# An Antibody on an Anti-Sigma Factor Antagonist, Edit by Edit

The target is an anti-sigma factor antagonist, a type of bacterial protein that binds an anti-sigma factor and so helps free a sigma factor for transcription. The antibody covered a surface of mixed character. The heavy chain faced an acidic loop with Glu54 and Asp56, the loop residues Thr86, Phe87 and Phe88, and the basic residues Arg118 and Arg121. The light chain lay over a greasier area formed by Cys90, Leu93, Cys97, Leu122, Ala125 and Ala126.

The structures and binding changes described here are a computational model's predictions, not laboratory observations. Each mutant was compared with the template, meaning the best design so far, and replaced it only if it ranked better. Residues are numbered sequentially along each chain.

Target: MPPEAQDRAADPPEGTAAASGPDPASPHAQCPSANPHAHSRRTGPFTVVALSGEIDIAAEDFVAEHLDAATARPEPDVLVDLRGVTFFDCSGLRLLCRAEARARERGGRLRIVSDLPRLRRLLRAAGLLTRFPPLAELPPPCRPESEPPPHPPP

Starting design: VH: EVQLVESGGGLVQPGGSLRLSCAASGFTFSDFNIHWVRQAPGKGLEWVARIFAGKNDTRYADSVKGRFTISADTSKNTAYLQMNSLRAEDTAVYYCAKDNPEGLFDTLAVWGQGTLVTVSS VL: DIQMTQSPSSLSASVGDRVTITCRASQDLRVFKLYLLAWYQQKPGKAPKLLIYWVSDLQSGVPSRFSGSGSGTDFTLTISSLQPEDFATYYCQQGYTTPITFGQGTKVEIK

Modelled complex:
Amino acid sequence: MPPEAQDRAADPPEGTAAASGPDPASPHAQCPSANPHAHSRRTGPFTVVALSGEIDIAAEDFVAEHLDAATARPEPDVLVDLRGVTFFDCSGLRLLCRAEARARERGGRLRIVSDLPRLRRLLRAAGLLTRFPPLAELPPPCRPESEPPPHPPP
Amino acid sequence: EVQLVESGGGLVQPGGSLRLSCAASGFTFSDFNIHWVRQAPGKGLEWVARIFAGKNDTRYADSVKGRFTISADTSKNTAYLQMNSLRAEDTAVYYCAKDNPEGLFDTLAVWGQGTLVTVSS
Amino acid sequence: DIQMTQSPSSLSASVGDRVTITCRASQDLRVFKLYLLAWYQQKPGKAPKLLIYWVSDLQSGVPSRFSGSGSGTDFTLTISSLQPEDFATYYCQQGYTTPITFGQGTKVEIK
């Protein structure tokens, strides 16, 4: 093997490695227990991840635990509810973008719920408003046109 | 007019305590973050703590964790900074500030006049 | 914590001069298309006043002679035509991560 390829551990192909997330038989298919910043539940076709409090670097691992679990299933349909958030910085934006990318890679989607006008302004200025148009409230649990088949429990 | 007025500063011995107040008016107090920022004599600005007044969500600088407590009373539109176990390096003018509704949560749009805390034996 | 370093520490200039102050962050402040960098003015004995947020957006009521620019780790505040009321100390501030941190300040003195 070329020595350069053997020594490139510091810059692995992140997209390829990350796209191989847990398979459907993984224990990650269940919602994690609530923590100080996140709680998750299944609601019809959706996984709702409700975030609360100050979403900054100190909250990052708490939030990532729930977003990683929510996006680990095939064709995930994730709603991230930001209405309980009192502070939101770049850590929160990075977490949302990573989770949305994971969901899209698996043929799913991730949407956000927020009623904060300043969040809409932030998303627009960051160039993310088309990617994350905020919903004012949770949509009702209803059947989408192409609802994915239910997974058997592990 | 959006206004913040600090009070409660003074001279205190090391190990002592003070409570600062930040009286707010002209905006919906429970919807915003209130910050405390301090400035030692002749020095720059140092962020101390923040609170979201409506839910009492708080964050602290490492230099004050365990010694200072930020709180809010929404019925009085007032934030407080309880400062315990004071040290000489806590000597500063303490400002309260309100976050910017047009910017990110940690941009400080309105500031009070400041209140001086002197910790000296 | 993100360290913010301003340059110069002080300067003297005449009314009408173009003044430039620089600020360097110890890491990239980019959040997608935004850089979370603000500028404040502080006159002696007064509280700081927000001038600019998100690198270049003027706070309401701030004169248009103030402008901001920059990207990555390097940012600039410019006063296009210095006025007598612009005598002050100027601070940059990062909002990228908690704790928020400020530069050491740049004192602008009017000749």
């Amino acid at each position: 093997m070329p020595p350069e390829a053997q020594d490139r551990a510091a810059d692995p192909p992140e997209g390829t490695a990350a796209a191989s997330g847990p398979d459907p038989a993984s224990p990650h298919a269940q919602c994690p227990s609530a923590n100080p910043h996140a709680h998750s539940r299944r609601t019809g076709p959706f996984t709702v991840v409700a975030l609360s409090g100050e979403i900054d670097i100190a909250a990052e691992d708490f939030v990532a635990e729930h977003l990683d679990a929510a996006t680990a299933r095939p064709e995930p349909d994730v709603l991230v509810d930001l209405r309980g958030v009192t502070f939101f910085d770049c850590s929160g934006l990075r977490l949302l973008c990573r989770a949305e990318a994971r969901a899209r890679e698996r043929g799913g989607r991730l949407r956000i719920v927020s009623d904060l006008p300043r969040l809409r302004r932030l998303l627009r200025a960051a160039g993310l408003l088309t990617r994350f148009p905020p919903l004012a409230e949770l949509p009702p649990p209803c059947r989408p046109e192409s609802e994915p088949p239910p997974h058997p429990p592990p | 007019e959006v206004q913040l007025v600090e009070s409660g500063g003074g001279l205190v011995q090391p190990g002592g305590s003070l409570r600062l107040s930040c009286a707010a008016s002209g905006f919906t107090f429970s919807d915003f973050n209130i910050h405390w920022v301090r400035q030692a004599p002749g020095k720059g600005l140092e962020w101390v703590a923040r609170i979201f007044a409506g839910k009492n969500d708080t964050r602290y600088a490492d230099s004050v964790k365990g010694r200072f407590t930020i709180s809010a009373d929404t019925s009085k539109n007032t934030a407080y900074l309880q400062m315990n176990s004071l040290r000489a390096e806590d000597t500063a003018v303490y400002y309260c500030a309100k976050d910017n509704p047009e910017g990110l949560f940690d941009t400080l749009a309105v500031w009070g006049q400041g209140t001086l805390v002197t910790v000296s034996s | 914590d993100i360290q913010m370093t301003q340059s110069p520490s002080s300067l003297s200039a005449s009314v009408g001069d173009r003044v430039t102050i620089t600020c360097r962050a110890s890491q990239d402040l980019r959040v997608f298309k935004l850089y979370l960098l603000a500028w404040y003015q502080q006159k002696p004995g007064k509280a700081p006043k927000l001038l600019i947020y998100w690198v270049s957006d003027l706070q309401s009521g701030v004169p248009s002679r103030f402008s901001g620019s920059g990207s990555g780790t390097d940012f600039t505040l410019t006063i296009s035509s210095l006025q007598p009321e612009d005598f002050a100390t100027y601070y940059c501030q990062q909002g990228y991560t908690t704790p928020i941190t400020f530069g050491q300040g740049t004192k602008v003195e009017i000749k």

## 1. Heavy R50I + light V31I

Heavy Arg50, in CDR-H2, formed salt bridges with target Glu54 and Asp56 and lay against Phe87. Light Val31, in CDR-L1, sat against Cys90 and Leu93. The edits put isoleucine at both positions.

The double mutant ranked worse, so the template was kept. The model could not place the new side chains reliably, leaving no new contacts to interpret. A likely factor is that isoleucine has no charge with which to answer the two acids, though the pair does not separate the effects of the two edits.

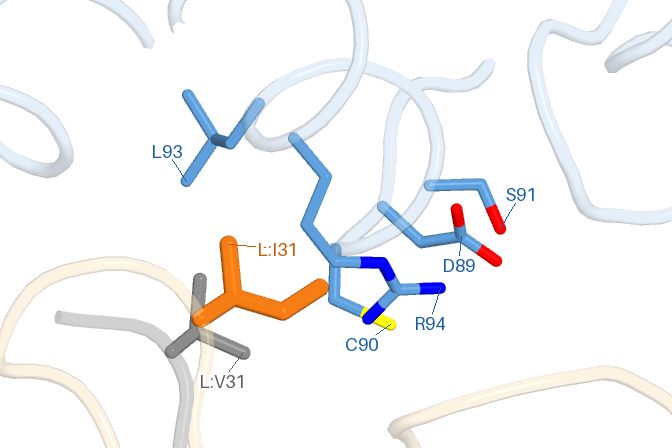
Light V31I modelled on the earlier design's pose, with the old side chain in gray, the new one in orange and target residues, including Cys90, Leu93 and Arg94, in blue. Throughout, dashed lines are the polar contacts of just the one model drawn; the text follows the consensus of the predictions, so the two can differ.

## 2. Heavy R50Y + light T98N

Here heavy Arg50, with the same acidic partners, became tyrosine. Light Thr98, in CDR-L3, had only light contact with target Asp56, Ile57, Phe87 and Asp89, and became asparagine.

The combination was disfavored by the calculation, and the template stayed as it was. Again the predicted pose was too uncertain to show what the new residues did. Tyrosine is aromatic but lacks arginine's positive charge, which may have mattered beside Glu54 and Asp56; the part played by Asn98 is unknown.

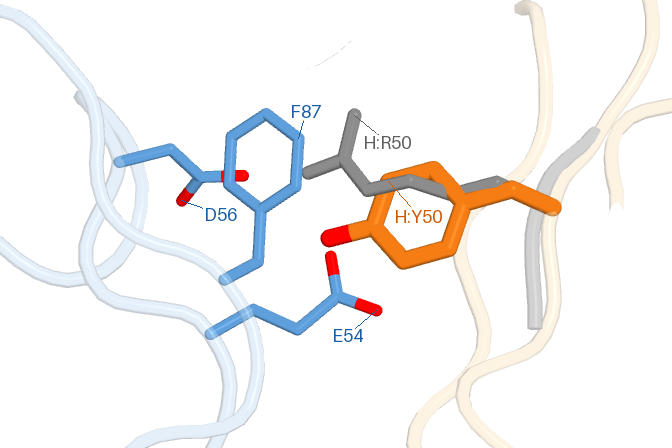
Heavy R50Y modelled on the earlier design's pose, near target Glu54, Asp56 and Phe87.

## 3. Heavy D99V

Heavy Asp99, in CDR-H3, made a salt bridge with target Arg118. This single edit replaced it with valine.

The edit was predicted to be damaging, and the template did not change. No dependable arrangement emerged for Val99. The simplest inference is electrostatic: a neutral side chain cannot pair with the positive charge of Arg118.

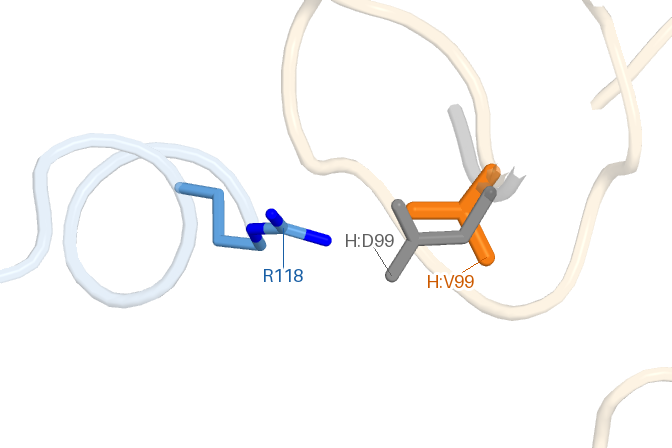
Heavy D99V modelled on the earlier design's pose, facing target Arg118.

## 4. Light V31F + light K33L + light T97F

Three light-chain edits came together. Val31 touched target Cys90 and Leu93. Lys33, also in CDR-L1, lay against Ala126 and Gly127 while its backbone hydrogen-bonded to the backbone of Ala126. Thr97, in CDR-L3, only grazed Ile57, Asp89 and Cys90.

This mutant ranked far better and became the new template. Phe31 reached Cys90, Leu93, Arg94, Cys97, Ala126 and Leu128, while Leu33 kept the contacts of the lysine, including the backbone bond. Phe97 rested on Ser91. Elsewhere, the backbone of heavy Thr58 gained a hydrogen bond to Glu54, heavy Glu102 gained a salt bridge with Arg121, and light Leu36 met Cys90; light Phe32 lost its contact with Leu93. The larger aromatic surface at position 31 probably helped, but the three edits were not tested apart.

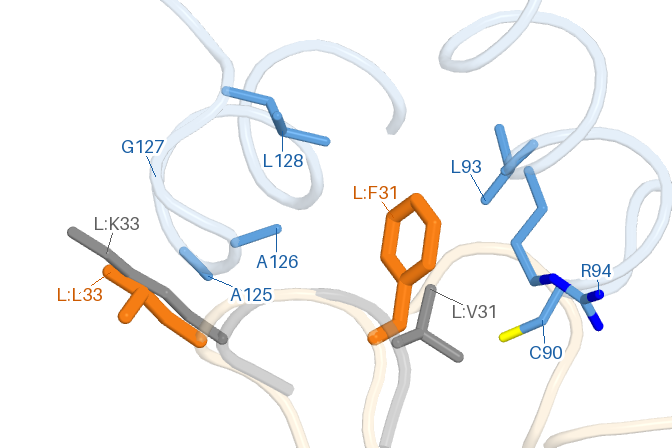
Light V31F and K33L beside target Cys90, Leu93, Arg94 and Ala126.

## 5. Light L36F

Light Leu36, in CDR-L1, now touched target Cys90. The edit exchanged it for phenylalanine.

It was predicted to be advantageous, and Phe36 was carried forward in the template. The new ring kept Cys90 and added Leu122. Heavy Leu104 also gained contacts with Arg118 and Leu119, although the salt bridge between heavy Glu102 and Arg121 disappeared. Greater hydrophobic coverage is a reasonable explanation, since phenylalanine is larger than leucine.

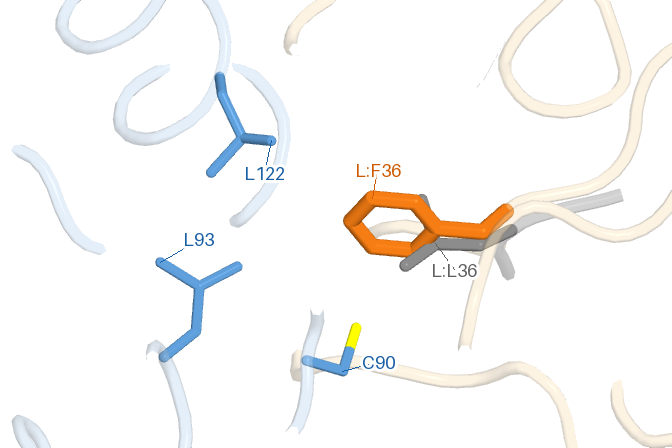
Light L36F near target Cys90, Leu93 and Leu122.

## 6. Heavy F32L + heavy F105H

Heavy Phe32, in CDR-H1, came only loosely near target Arg118. Heavy Phe105, in CDR-H3, was more deeply engaged, lying against Thr86, Phe87, Phe88 and Arg118. The edits made them leucine and histidine.

The calculation strongly disfavored this pair, and the template was retained. Leu32 had no lasting contact with the target, and His105 kept Phe87 and Arg118 but lost Thr86 and Phe88. Heavy Arg50 gained a salt bridge with Glu54, yet the backbone bond from heavy Thr58 to Glu54 was lost. Histidine is smaller and more polar than phenylalanine, which may suit this greasy contact less well, but the edits were not separated.

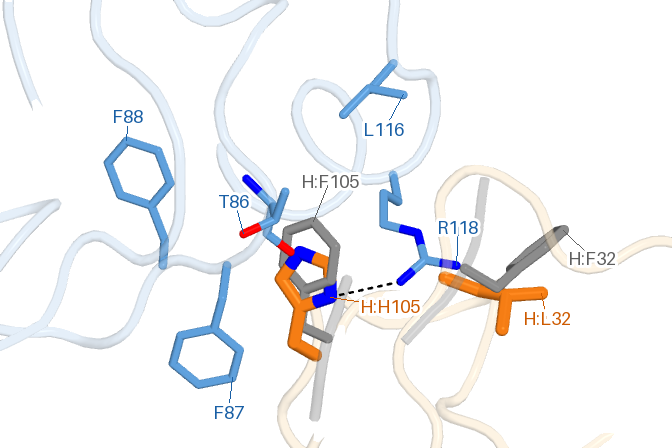
Heavy F32L and F105H near target Thr86, Phe87, Phe88 and Arg118.

## 7. Heavy F52N + heavy R59Y + heavy G103W

Two of these edits fell in CDR-H2: Phe52 lay against target Thr86, and Arg59 formed salt bridges with Glu54 and Asp56. The third was in CDR-H3, where Gly103 had slight contact with Arg118.

The triple mutant was predicted to be severely harmful, and the template remained in place. None of the three replacements could be positioned with confidence. Losing the positive charge of Arg59 opposite two acids is a plausible contributor, but the blame cannot be divided among the edits.

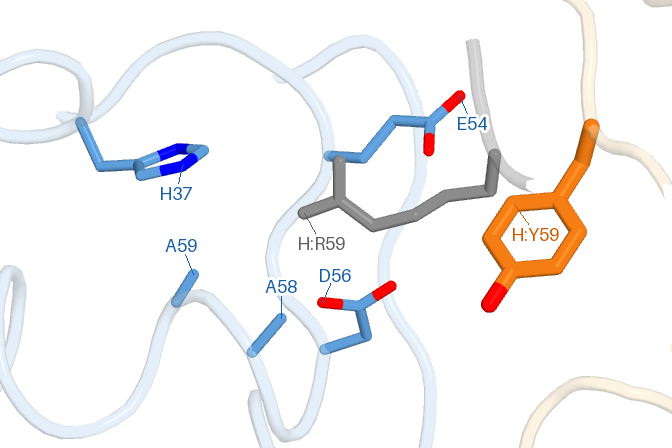
Heavy R59Y near target His37, Glu54 and Asp56.

## 8. Heavy L104T

Heavy Leu104, in CDR-H3, touched target Arg118, Leu119 and Leu122, and its backbone hydrogen-bonded to Arg118. The edit changed this residue alone, to threonine.

It ranked far worse, so Leu104 stayed in the template. The model gave no trustworthy pose for the mutant. Threonine is smaller and more polar than leucine, and was probably a poorer partner for Leu119 and Leu122.

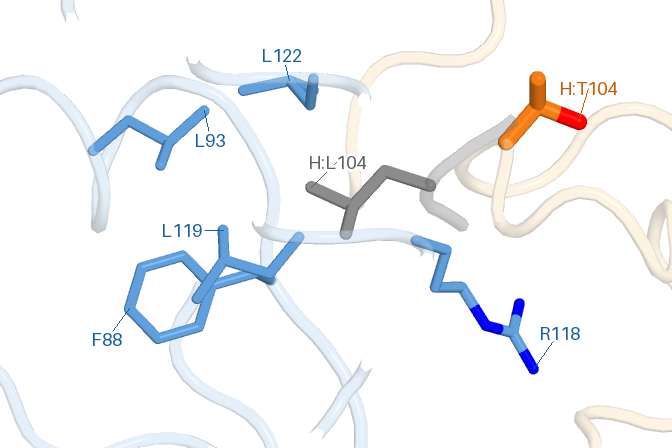
Heavy L104T modelled on the earlier design's pose, near target Arg118, Leu119 and Leu122.

## 9. Heavy P101W + light F31D + light F32Q

Heavy Pro101, in CDR-H3, made a backbone hydrogen bond to target Arg121. Light Phe31 spanned Cys90, Leu93, Arg94, Cys97, Leu122, Ala126 and Leu128, and neighboring Phe32 lay against Cys97, Ala126 and Leu128. The edits brought in tryptophan, aspartate and glutamine.

The result was predicted to be highly damaging, and the template was left unchanged. The new contacts could not be resolved. Placing a charged aspartate where a phenylalanine had met mostly hydrophobic residues is a likely problem, though the other two edits may also have contributed.

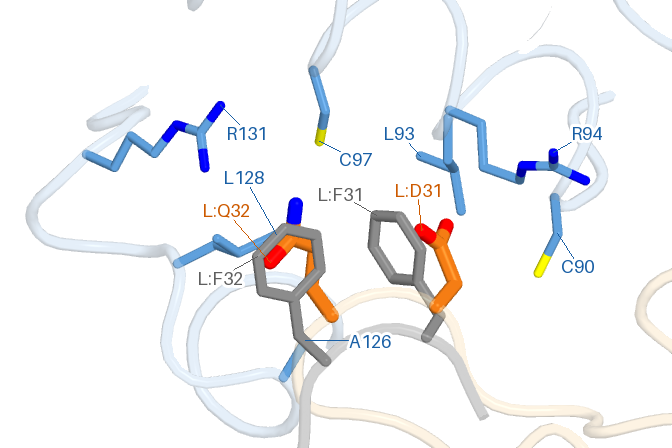
Light F31D and F32Q modelled on the earlier design's pose, near target Cys90, Leu93, Cys97 and Ala126.

## 10. Heavy G103S + light F32G

Heavy Gly103 still had only a slight contact with target Arg118, and became serine. Light Phe32, resting on Cys97, Ala126 and Leu128, became glycine, which removed its side chain altogether.

This pair ranked better and became the template. Ser103 stayed at the edge of Arg118, while Gly32 came only lightly near Met1 and Ala126. The contacts do not explain the gain, because the visible change was a loss of packing, and neither edit was tested alone.

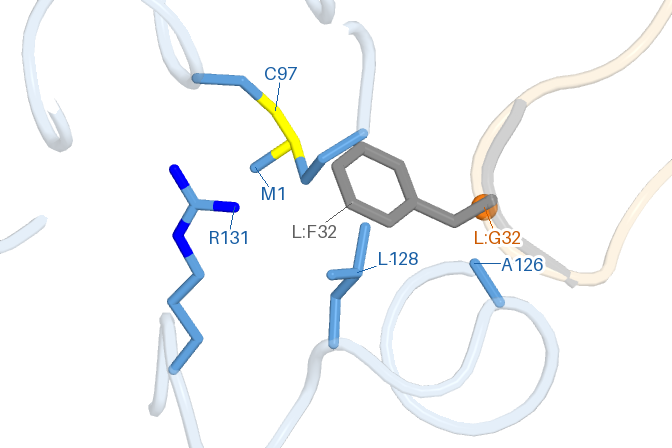
Light F32G near target Met1, Cys97, Ala126 and Leu128.

## 11. Light F97M

Light Phe97, in CDR-L3, lay against target Cys90 and Ser91. The edit replaced its ring with the flexible chain of methionine.

The change was predicted to be tolerated, with essentially no difference in ranking, and the template kept Phe97. Met97 touched only Asp89, and lightly. Both side chains are hydrophobic, which may be why the exchange mattered little despite the lost contacts.

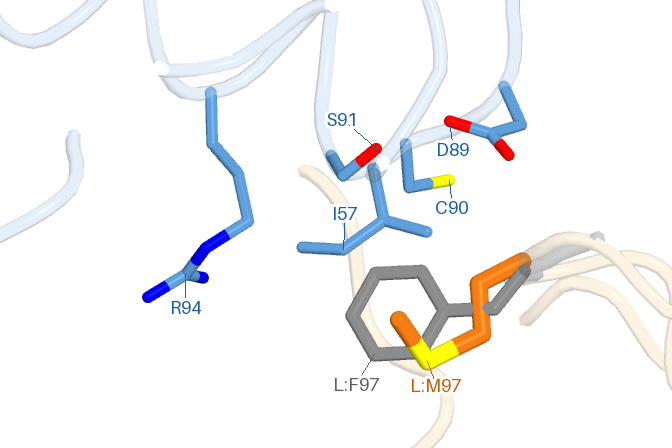
Light F97M near target Asp89, Cys90 and Ser91.

## 12. Heavy K55V + light F31T + light F97I

Heavy Lys55, in CDR-H2, lay against target Thr86. Light Phe31 covered Cys90, Leu93, Cys97, Leu122, Ala126 and Leu128, and light Phe97 met Cys90 and Ser91. They became valine, threonine and isoleucine.

The mutant was predicted to be very harmful, and the template was not replaced. The whole pose shifted. Thr31 retained only Leu93, Val55 had a faint contact with Thr86, and Ile97 lightly met Asp89, Ser91 and Arg94. The backbone bond from heavy Pro101 to Arg121 also vanished. The small, more polar Thr31 probably gave up useful hydrophobic contact, but the edits came as a set.

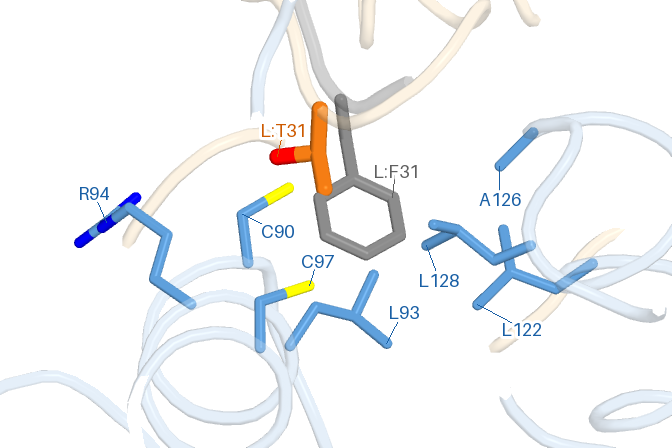
Light F31T near target Cys90, Leu93, Cys97, Leu122 and Ala126.

## 13. Heavy R50Y

This edit tested tyrosine at heavy position 50 by itself. In the template, Arg50 made a salt bridge with target Asp56 and lay against Phe87.

The mutant ranked far worse, and Arg50 was kept. Tyr50 preserved the contact with Phe87 but not the salt bridge. Hydrogen bonds from the side chains of heavy Asn33 and Arg59 to the backbones of Thr86 and Glu54 were also lost, as was Leu104's contact with Leu119. The missing positive charge is the likeliest reason, since the aromatic contact alone did not compensate.

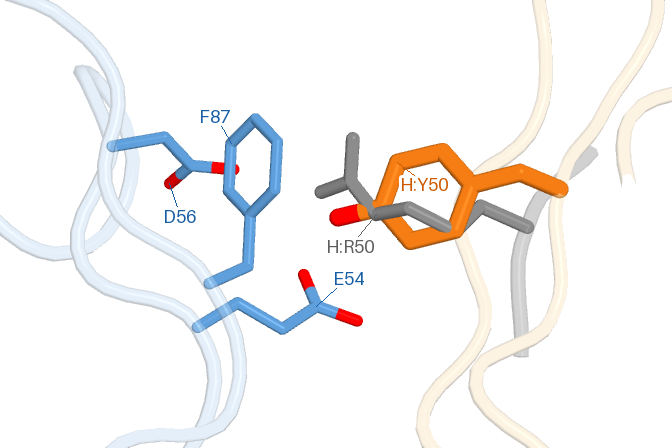
Heavy R50Y near target Glu54, Asp56 and Phe87.

## 14. Heavy N100A + light L34F + light T98S

Heavy Asn100, in CDR-H3, sat at the fringe of target Arg118. Light Leu34, in CDR-L1, lay against Leu122, Ala125 and Ala126. Light Thr98 now hydrogen-bonded to Asp89 through both its backbone and its side chain. The edits were to alanine, phenylalanine and serine.

Together they were predicted to be strongly damaging, and the template held. With no reliable pose, the loss cannot be assigned. The bulkier Phe34 may have fitted poorly, but that remains a guess.

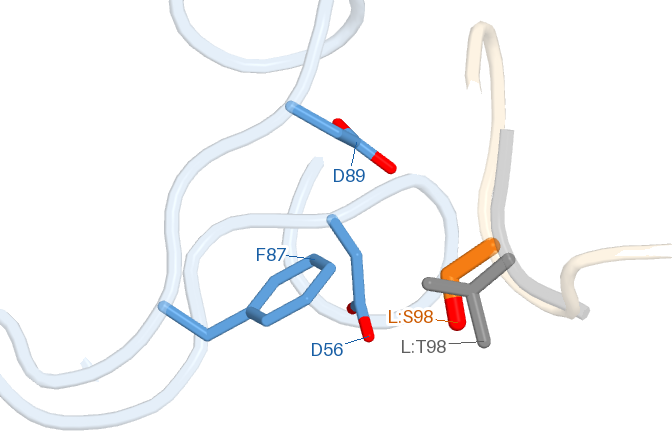
Light T98S near target Asp56, Phe87 and Asp89.

## The final design

The best design was the template formed by heavy G103S + light F32G, which also carried light V31F, K33L, T97F and L36F. It ranked far better than the starting design.

Final design: VH: EVQLVESGGGLVQPGGSLRLSCAASGFTFSDFNIHWVRQAPGKGLEWVARIFAGKNDTRYADSVKGRFTISADTSKNTAYLQMNSLRAEDTAVYYCAKDNPESLFDTLAVWGQGTLVTVSS VL: DIQMTQSPSSLSASVGDRVTITCRASQDLRFGLLYFLAWYQQKPGKAPKLLIYWVSDLQSGVPSRFSGSGSGTDFTLTISSLQPEDFATYYCQQGYFTPITFGQGTKVEIK

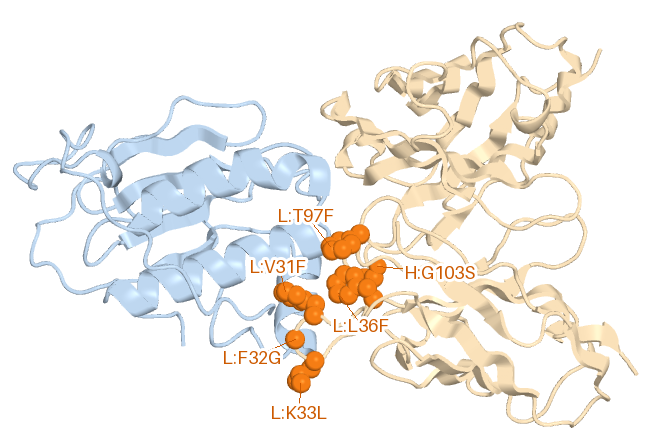
The whole final complex, with the target in pale blue, the antibody in pale orange and the side chains that differ from the start as orange spheres.

## What this target wants from a binder

The predictions favor positive charge opposite the acidic loop. Heavy Arg50 has the clearest support, because tyrosine was strongly disfavored there even as a single edit. Arg59 faces the same acids, but its replacement was tested only alongside others. Opposite Arg118, the predictions favor a negative charge at heavy position 99, where neutral valine ranked worse.

Around Leu119 and Leu122, they favor a hydrophobic side chain at heavy position 104 rather than threonine. Heavy Phe105 appears to suit the Phe87 and Phe88 area, with less certainty because its edit was paired.

On the light chain, the predictions favor phenylalanine at position 36, against Cys90 and Leu122. Phenylalanine at 31 fits the same greasy surface and appeared in a much-improved combination, while sets containing aspartate or threonine there ranked far worse; none of these isolates the position. Position 97 accepted either phenylalanine or methionine. Light position 32 need not be large, since glycine was part of a favored pair.

The main things to avoid are removing charges that face opposite charges and placing small or polar residues where the antibody meets the target's hydrophobic surface. More contact is not always better, however: one favored mutant had less.